Substitutions in a minibinder against an IS30 family transposase

The starting design is a 65-residue minibinder that sits against a largely helical surface of an IS30 family transposase from Corynebacterium. Every structure and binding outcome here is computed, and none is measured.

Target: MNISLRPAEANDRAVPGHWEGDLIIGADGTSALATLVERRSRFVLLGRLGTDHTATSVNEVMVRMIRRLKESMDTTISTLTWDQGVEFAKHTEFSVAENIQVFFAYPHSPWQRGSNERMNRDIRFYFPKGTNFTDVTDQEVAEAEALLNNRPRVVLDGLTPREVISGVIHDAMTA

Starting design: MTKKEAIEYYRKRGYEAYYDDEDDEVWVLLGKGKWLILDKDGRWREARSEDFPEYREFMRRVKNR

Backbone model:
């Protein structure tokens, strides 16, 4: 589905449940890191693809990332906005199976996925250009994810992404 | 140069370039931890990943596992 059809609430970043996704290809061309970020909270999920990034492998890692989130907290996933990559060719099957609406950004339109752009920049602090995700451990991916989710953000009024997605409300909102 | 033009210019030349929507900046990865940044005021500066606390904390965690 084209991003122009995405519900207006996803554009505002005010409503939970609207995610952006991307795939960072390893320098070997075969390994990859799948990235998901929630637009409101900036909460991130990372999933390692150590051997390939076929449509089947991407779908499997995405399902595992979503399952892990749902097991750890009570949150919603309503939409996912993805780049145009062929690696998510199973998006229709994914959308029906997981009850998540999938949208695709226009080519060369980074402004449509701004949270993913910021997160991919941050990923290059942890996994520099030239990284083969075959050589990266799942624990290293988990450490990067934890650091991203536990960092206080100015745009979140000093809260962390983990706090925001968990429903923590800034004191100013109770005044 | 606009933020959109900067991204297009550097991506066309094979660089990774990102929009940072929190600070309204463009970050261009020059390689080996070096960045070129177009800030919100349209000024260019350089930066290194190793100068950021996020990078240093990650390296500490993975080294001390």

The binder's strands and nearby loops face the target's Arg118, Arg121 and Arg124, forming salt bridges through Glu16, Asp20 and Glu22 and packing through Tyr18, Trp27 and Trp35. On the binder's second helix, Glu54 pairs with target Arg151, while Phe58 rests among target residues including Tyr126, Phe127 and Leu147. Each round modifies the best design so far and is judged against it.

In round 1, the Lys32Asn variant is predicted to bind the target about as well. Neither side chain at this loop position keeps a stable hold on the target. Binder Ile7 loses contact with target Trp111 at no apparent cost, and the starting design stays.

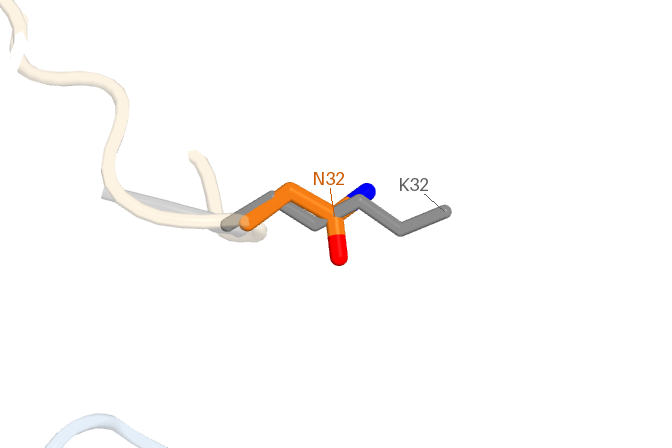
Lys32Asn, with no target residue near enough to draw; close-ups show the old side chain in gray, the new one in orange and target residues in blue. Each close-up shows one of several predicted models, with close polar atoms joined by dashes; the text goes by what most predictions agree on, which may be fewer bonds.

In round 2, predicted binding after Leu29Glu + Arg65Gln is improved. Leu29, on the second strand, lies against target Arg124 and Lys129. Glutamate keeps those contacts and adds a salt bridge to Arg124 and a hydrogen bond to the Lys129 backbone. Position 65 makes no lasting contact either way, so giving two basic residues an acidic neighbor is the likely explanation, although the substitutions are not tested apart. Both are carried forward.

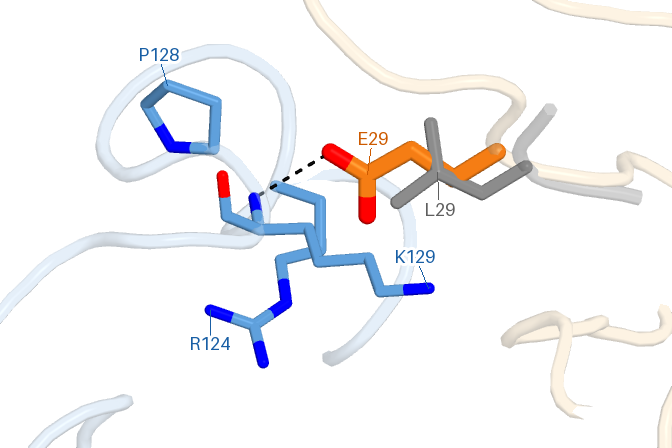
Leu29Glu beside target Arg124, Pro128 and Lys129.

Round 3 brings Arg11Phe + Tyr18His + Glu22Phe + Glu54Asp, and computed binding is sharply down. The variant cannot be placed reliably on the target, so only the old contacts offer clues. Phenylalanines cannot reproduce the salt bridges from binder Arg11 to target Glu117, or from binder Glu22 to target Arg118 and Arg153. The other two substitutions shrink a packing ring and shorten a paired acid. Any could contribute, and none is kept.

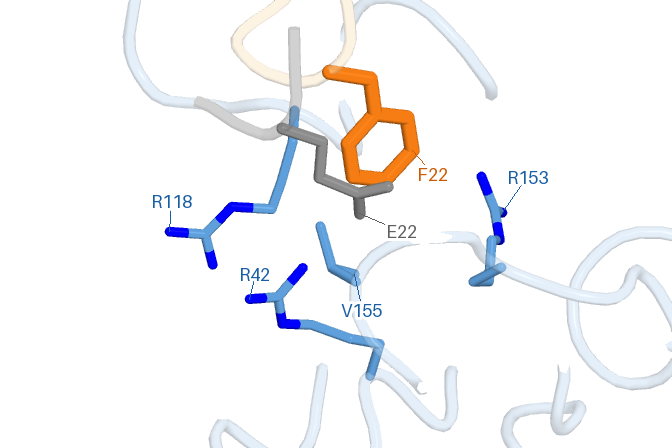
Glu22Phe with target Arg42, Arg118, Arg153 and Val155.

After Glu16Lys + Asp20His in round 4, modelled binding deteriorates greatly, and no dependable bound arrangement emerges. Binder Glu16, in a loop, pairs with target Arg124, and Asp20, on the first strand, pairs with target Arg118 and Arg121. Removing two negative charges and adding a positive one plausibly suits this basic patch poorly. The pair is dropped.

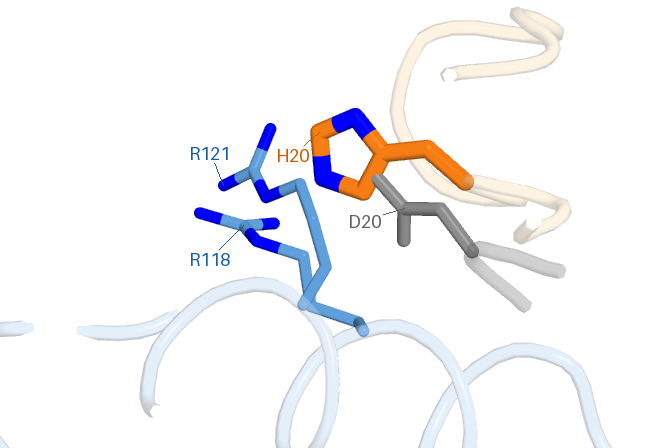
Asp20His with target Arg118 and Arg121.

Should Tyr15Trp be made, as in round 5, recognition of the target is expected to continue largely unaltered. This loop residue has no consistent partner on the target, and the larger ring finds none either. Tyr15 stays.

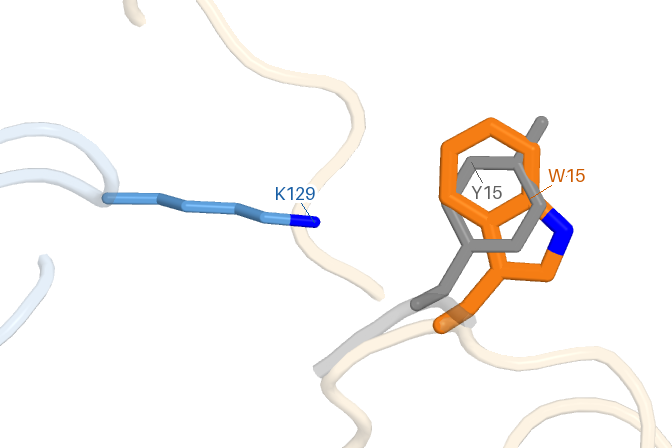
Tyr15Trp near target Lys129.

Should the binder carry Trp27Asp, as in round 6, its predicted affinity falls. The tryptophan, on the second strand, lies against target Arg121 and Phe125. Aspartate gains a salt bridge to Arg121 but gives up Phe125. Other salt bridges appear too, while binder Glu54 comes close to the like-charged target Asp122. The added ion pairs apparently cannot make up for the lost aromatic surface and that possible repulsion, so Trp27 remains.

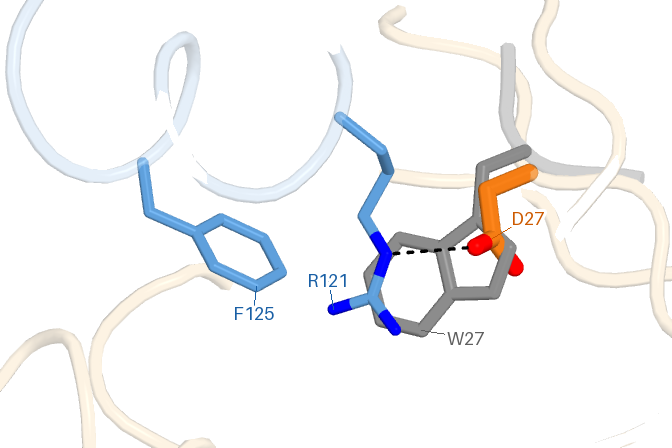
Trp27Asp with target Arg121 and Phe125.

In round 7, the Glu29His + Phe58Trp variant is predicted to bind worse. His29 touches only target Pro128, giving up the glutamate's salt bridge and backbone hydrogen bond. Trp58, on the second helix, reaches more of the target than phenylalanine does. The contacts therefore suggest that the cost lies at position 29, though this round alone cannot separate the two. The variant is set aside.

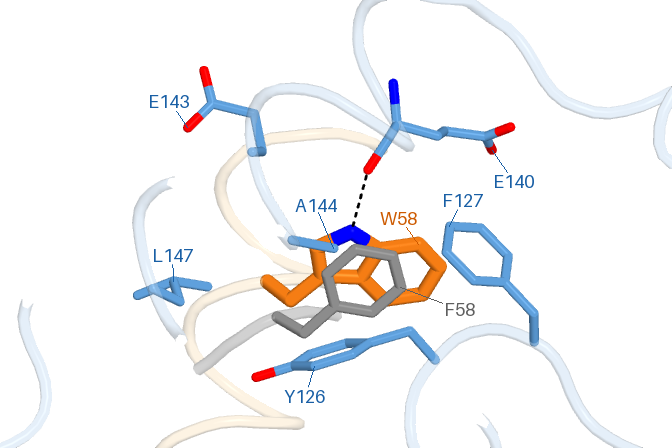
Phe58Trp among target Tyr126, Phe127, Glu140, Glu143, Ala144 and Leu147.

In round 8, computed binding after Lys4Glu + Glu16Ile is reduced. On the first helix, Glu4 stays against target Trp111 and adds a hydrogen bond to it. Ile16 still touches target Lys129 but cannot pair with Arg124. That loss may outweigh the gains, which include a salt bridge from binder Asp23 to target Arg118. Neither substitution is kept.

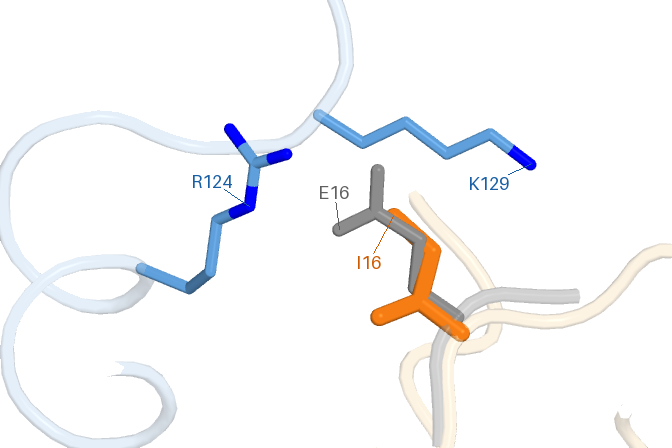
Glu16Ile with target Arg124 and Lys129.

For Tyr15Arg + Asp21Leu + Phe52Leu + Glu54Asp in round 9, predicted binding is far down, and the placement is too uncertain to read new contacts. Beforehand, binder Asp21 touches target Gly114, Phe52 lies against target Phe125, and Glu54 pairs with target Arg151. Glu54Asp has now appeared in two large losses, which suggests that reach matters there, but each time it has three companions. All four are discarded.

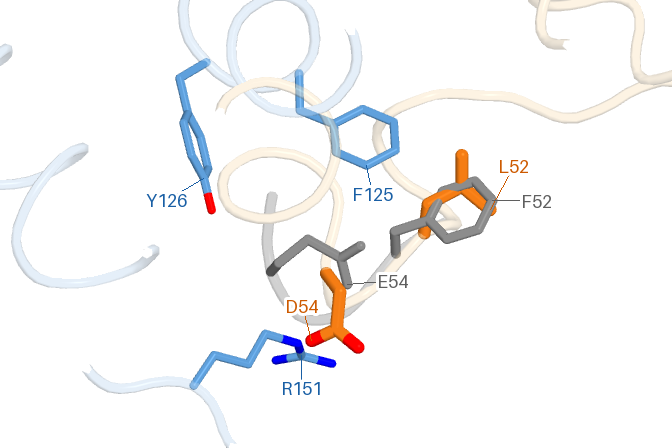
Glu54Asp and Phe52Leu with target Phe125, Tyr126 and Arg151, the variant laid onto the earlier design's pose.

After Phe58Trp alone in round 10, modelled binding improves. The larger ring keeps target Tyr126, Phe127, Ala144 and Leu147, extends to Glu140 and Glu143, and hydrogen bonds to the Glu140 backbone. Tryptophan offers both more surface and a ring NH, which probably explains the fit. Nearby, binder Tyr55 meets target Tyr126, and Arg61 gains a backbone hydrogen bond with target Gln139. Trp58 is carried forward, and the loss in round 7 can now be traced to Glu29His.

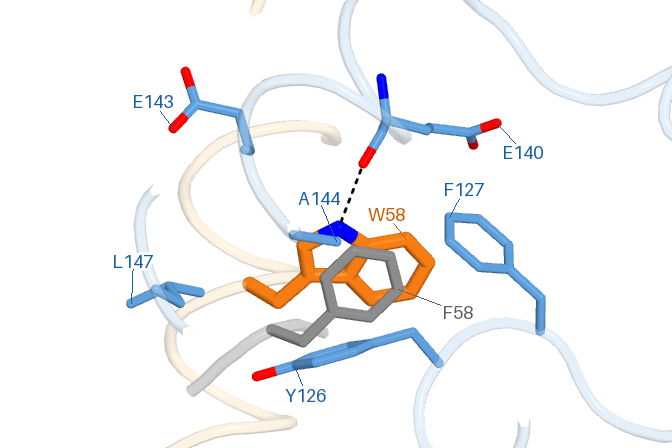
Phe58Trp with target Tyr126, Phe127, Glu140, Glu143, Ala144 and Leu147.

With Glu16Asp + Tyr18Phe + Lys32Asn + Met59Lys in round 11, recognition of the target is expected to improve. Asp16 forms salt bridges with both target Arg124 and Lys129, where glutamate bridges only to Arg124. Phe18, on the first strand, retains the tyrosine's packing against target Asn120, Arg121 and Arg124, so the hydroxyl seems dispensable. Positions 32 and 59 have no persistent contacts before or after. The extra salt bridge is a plausible cause, but it is not isolated, and all four join the best design so far.

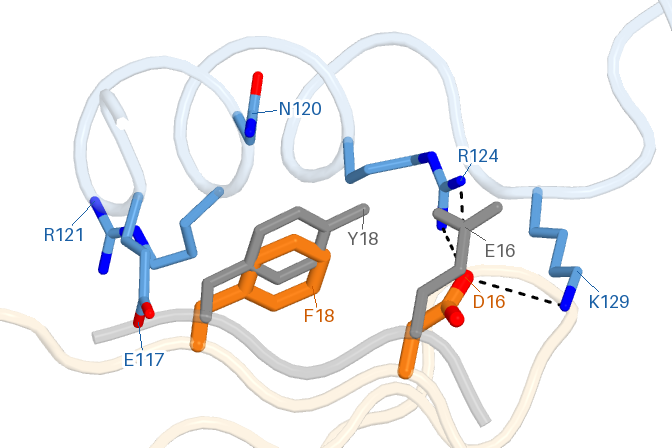
Tyr18Phe and Glu16Asp with target Glu117, Asn120, Arg121, Arg124 and Lys129.

Should the binder carry Glu54Arg, as in round 12, its predicted affinity falls steeply. No trustworthy complex is obtained, but the substitution puts a positive charge where an acid pairs with target Arg151, probably turning attraction into repulsion. Glu54 stays.

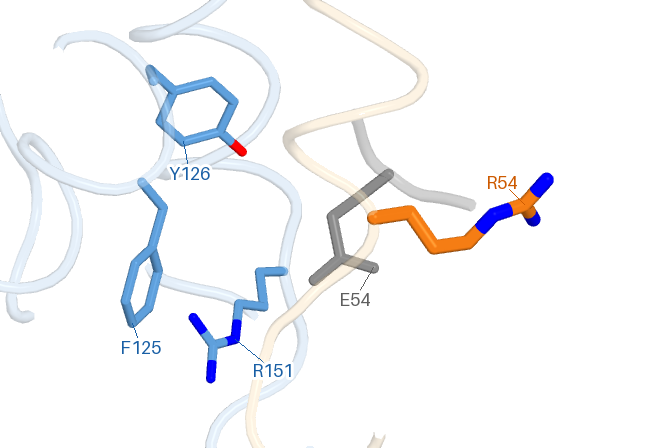
Glu54Arg with target Phe125, Tyr126 and Arg151.

In round 13, the Tyr19Lys variant is predicted to bind far worse. Tyr19, on the first strand, makes a backbone hydrogen bond with target Glu117, whereas lysine only grazes target Arg118. Binder Phe18 also loses target Arg124, and Glu22 loses its salt bridge to target Arg153. A positive charge near these arginines may unsettle the whole strand, and it is not kept.

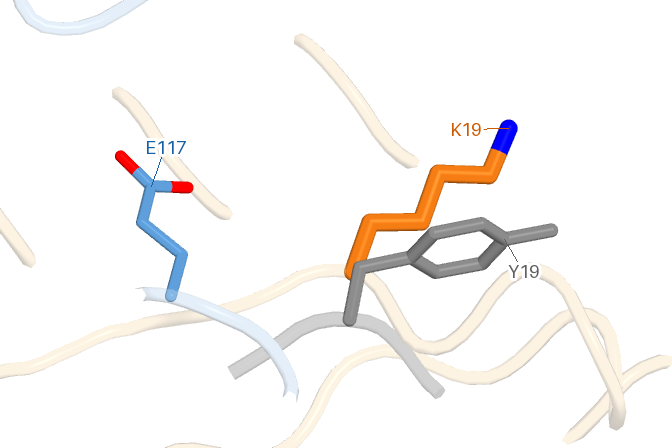
Tyr19Lys with target Glu117.

In round 14, computed binding after Trp35Phe + Ser49Asn + Trp58Phe + Val62Ile is greatly reduced. On the third strand, Phe35 trades contact with target Arg121 for Phe125. Asn49 keeps the serine's contacts. On the second helix, Phe58 loses both packing and hydrogen bonding with target Glu140, and positions 61 and 62 lose their backbone hydrogen bonds with target Gln139. Undoing round 10 probably explains part of the drop, and the set is rejected.

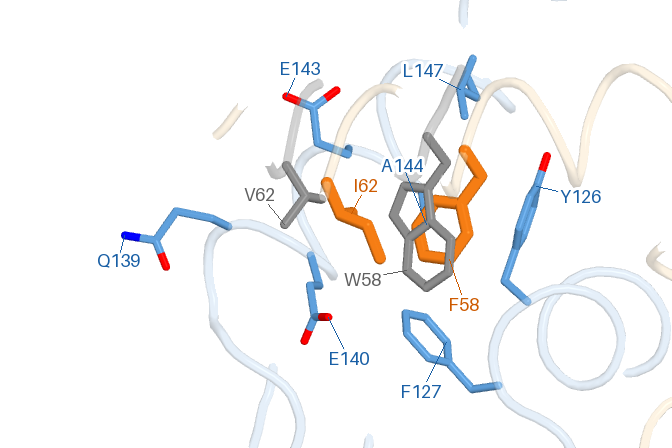
Trp58Phe and Val62Ile with target Tyr126, Phe127, Gln139, Glu140, Glu143, Ala144 and Leu147.

For Glu54Ile in round 15, predicted binding is sharply down. Isoleucine nestles against target Asp122, Tyr126 and Arg151 but forms no salt bridge. Binder Ser49 also loses target Phe125, and Trp58 loses target Phe127. Since a neutral side chain fares badly too, repulsion alone is unlikely to explain round 12, and the glutamate itself appears important. It is retained.

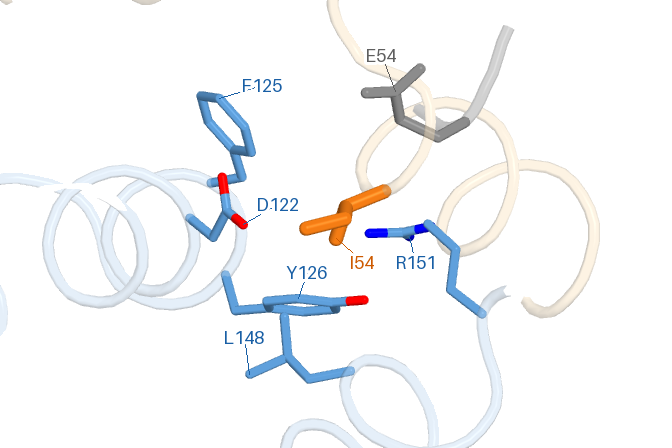
Glu54Ile with target Asp122, Phe125, Tyr126, Leu148 and Arg151, the old binder laid onto the new pose.

After Asp20Gln in round 16, modelled binding remains comparable. Glutamine rests against target Arg121, but the salt bridges to Arg118 and Arg121 disappear, as does binder Tyr19's backbone hydrogen bond. The contacts do not explain why this costs so little, a reminder that a salt bridge in a model need not be essential. Asp20 stays.

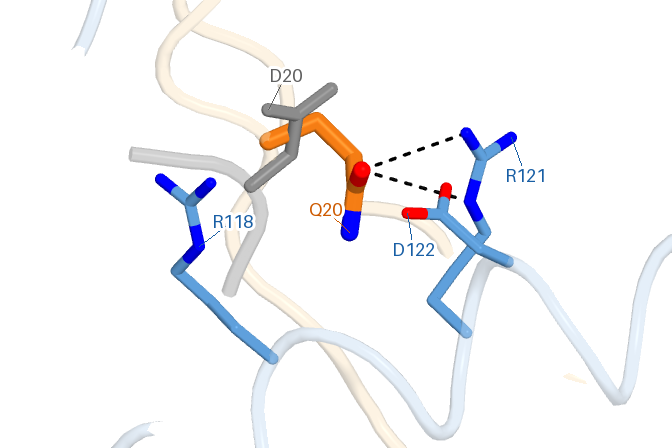
Asp20Gln with target Arg118, Arg121 and Asp122.

The best design overall comes from round 11 and is predicted to bind far better than the start. It carries Glu16Asp + Tyr18Phe + Leu29Glu + Lys32Asn + Phe58Trp + Met59Lys + Arg65Gln.

Final design: MTKKEAIEYYRKRGYDAFYDDEDDEVWVELGNGKWLILDKDGRWREARSEDFPEYREWKRRVKNQ

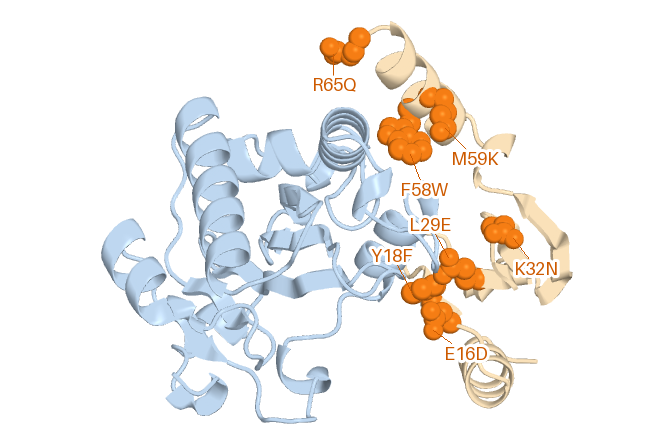
The final complex, with the target in pale blue, the binder in pale orange and side chains that differ from the start as orange spheres.

Against this target, the predictions favor a binder with well-placed acids: Asp16 and Glu29 facing target Arg124 and Lys129, and Glu54 facing target Arg151. They also favor broad aromatic side chains, especially Trp27 against target Arg121 and Phe125, and Trp58 spanning target Tyr126, Phe127 and the helix from Glu140 to Leu147. Binder Tyr19 is preferred to lysine, and the rings at 18, 35 and 52 supply further packing, though none of those three is tested alone. Binder positions 15 and 32 tolerate the substitutions tried, and position 20 accepts glutamine. The predictions disfavor removing the acids at 16, 29 or 54, placing positive charges at 16, 19 or 54, and trading Trp27's packing for another salt bridge.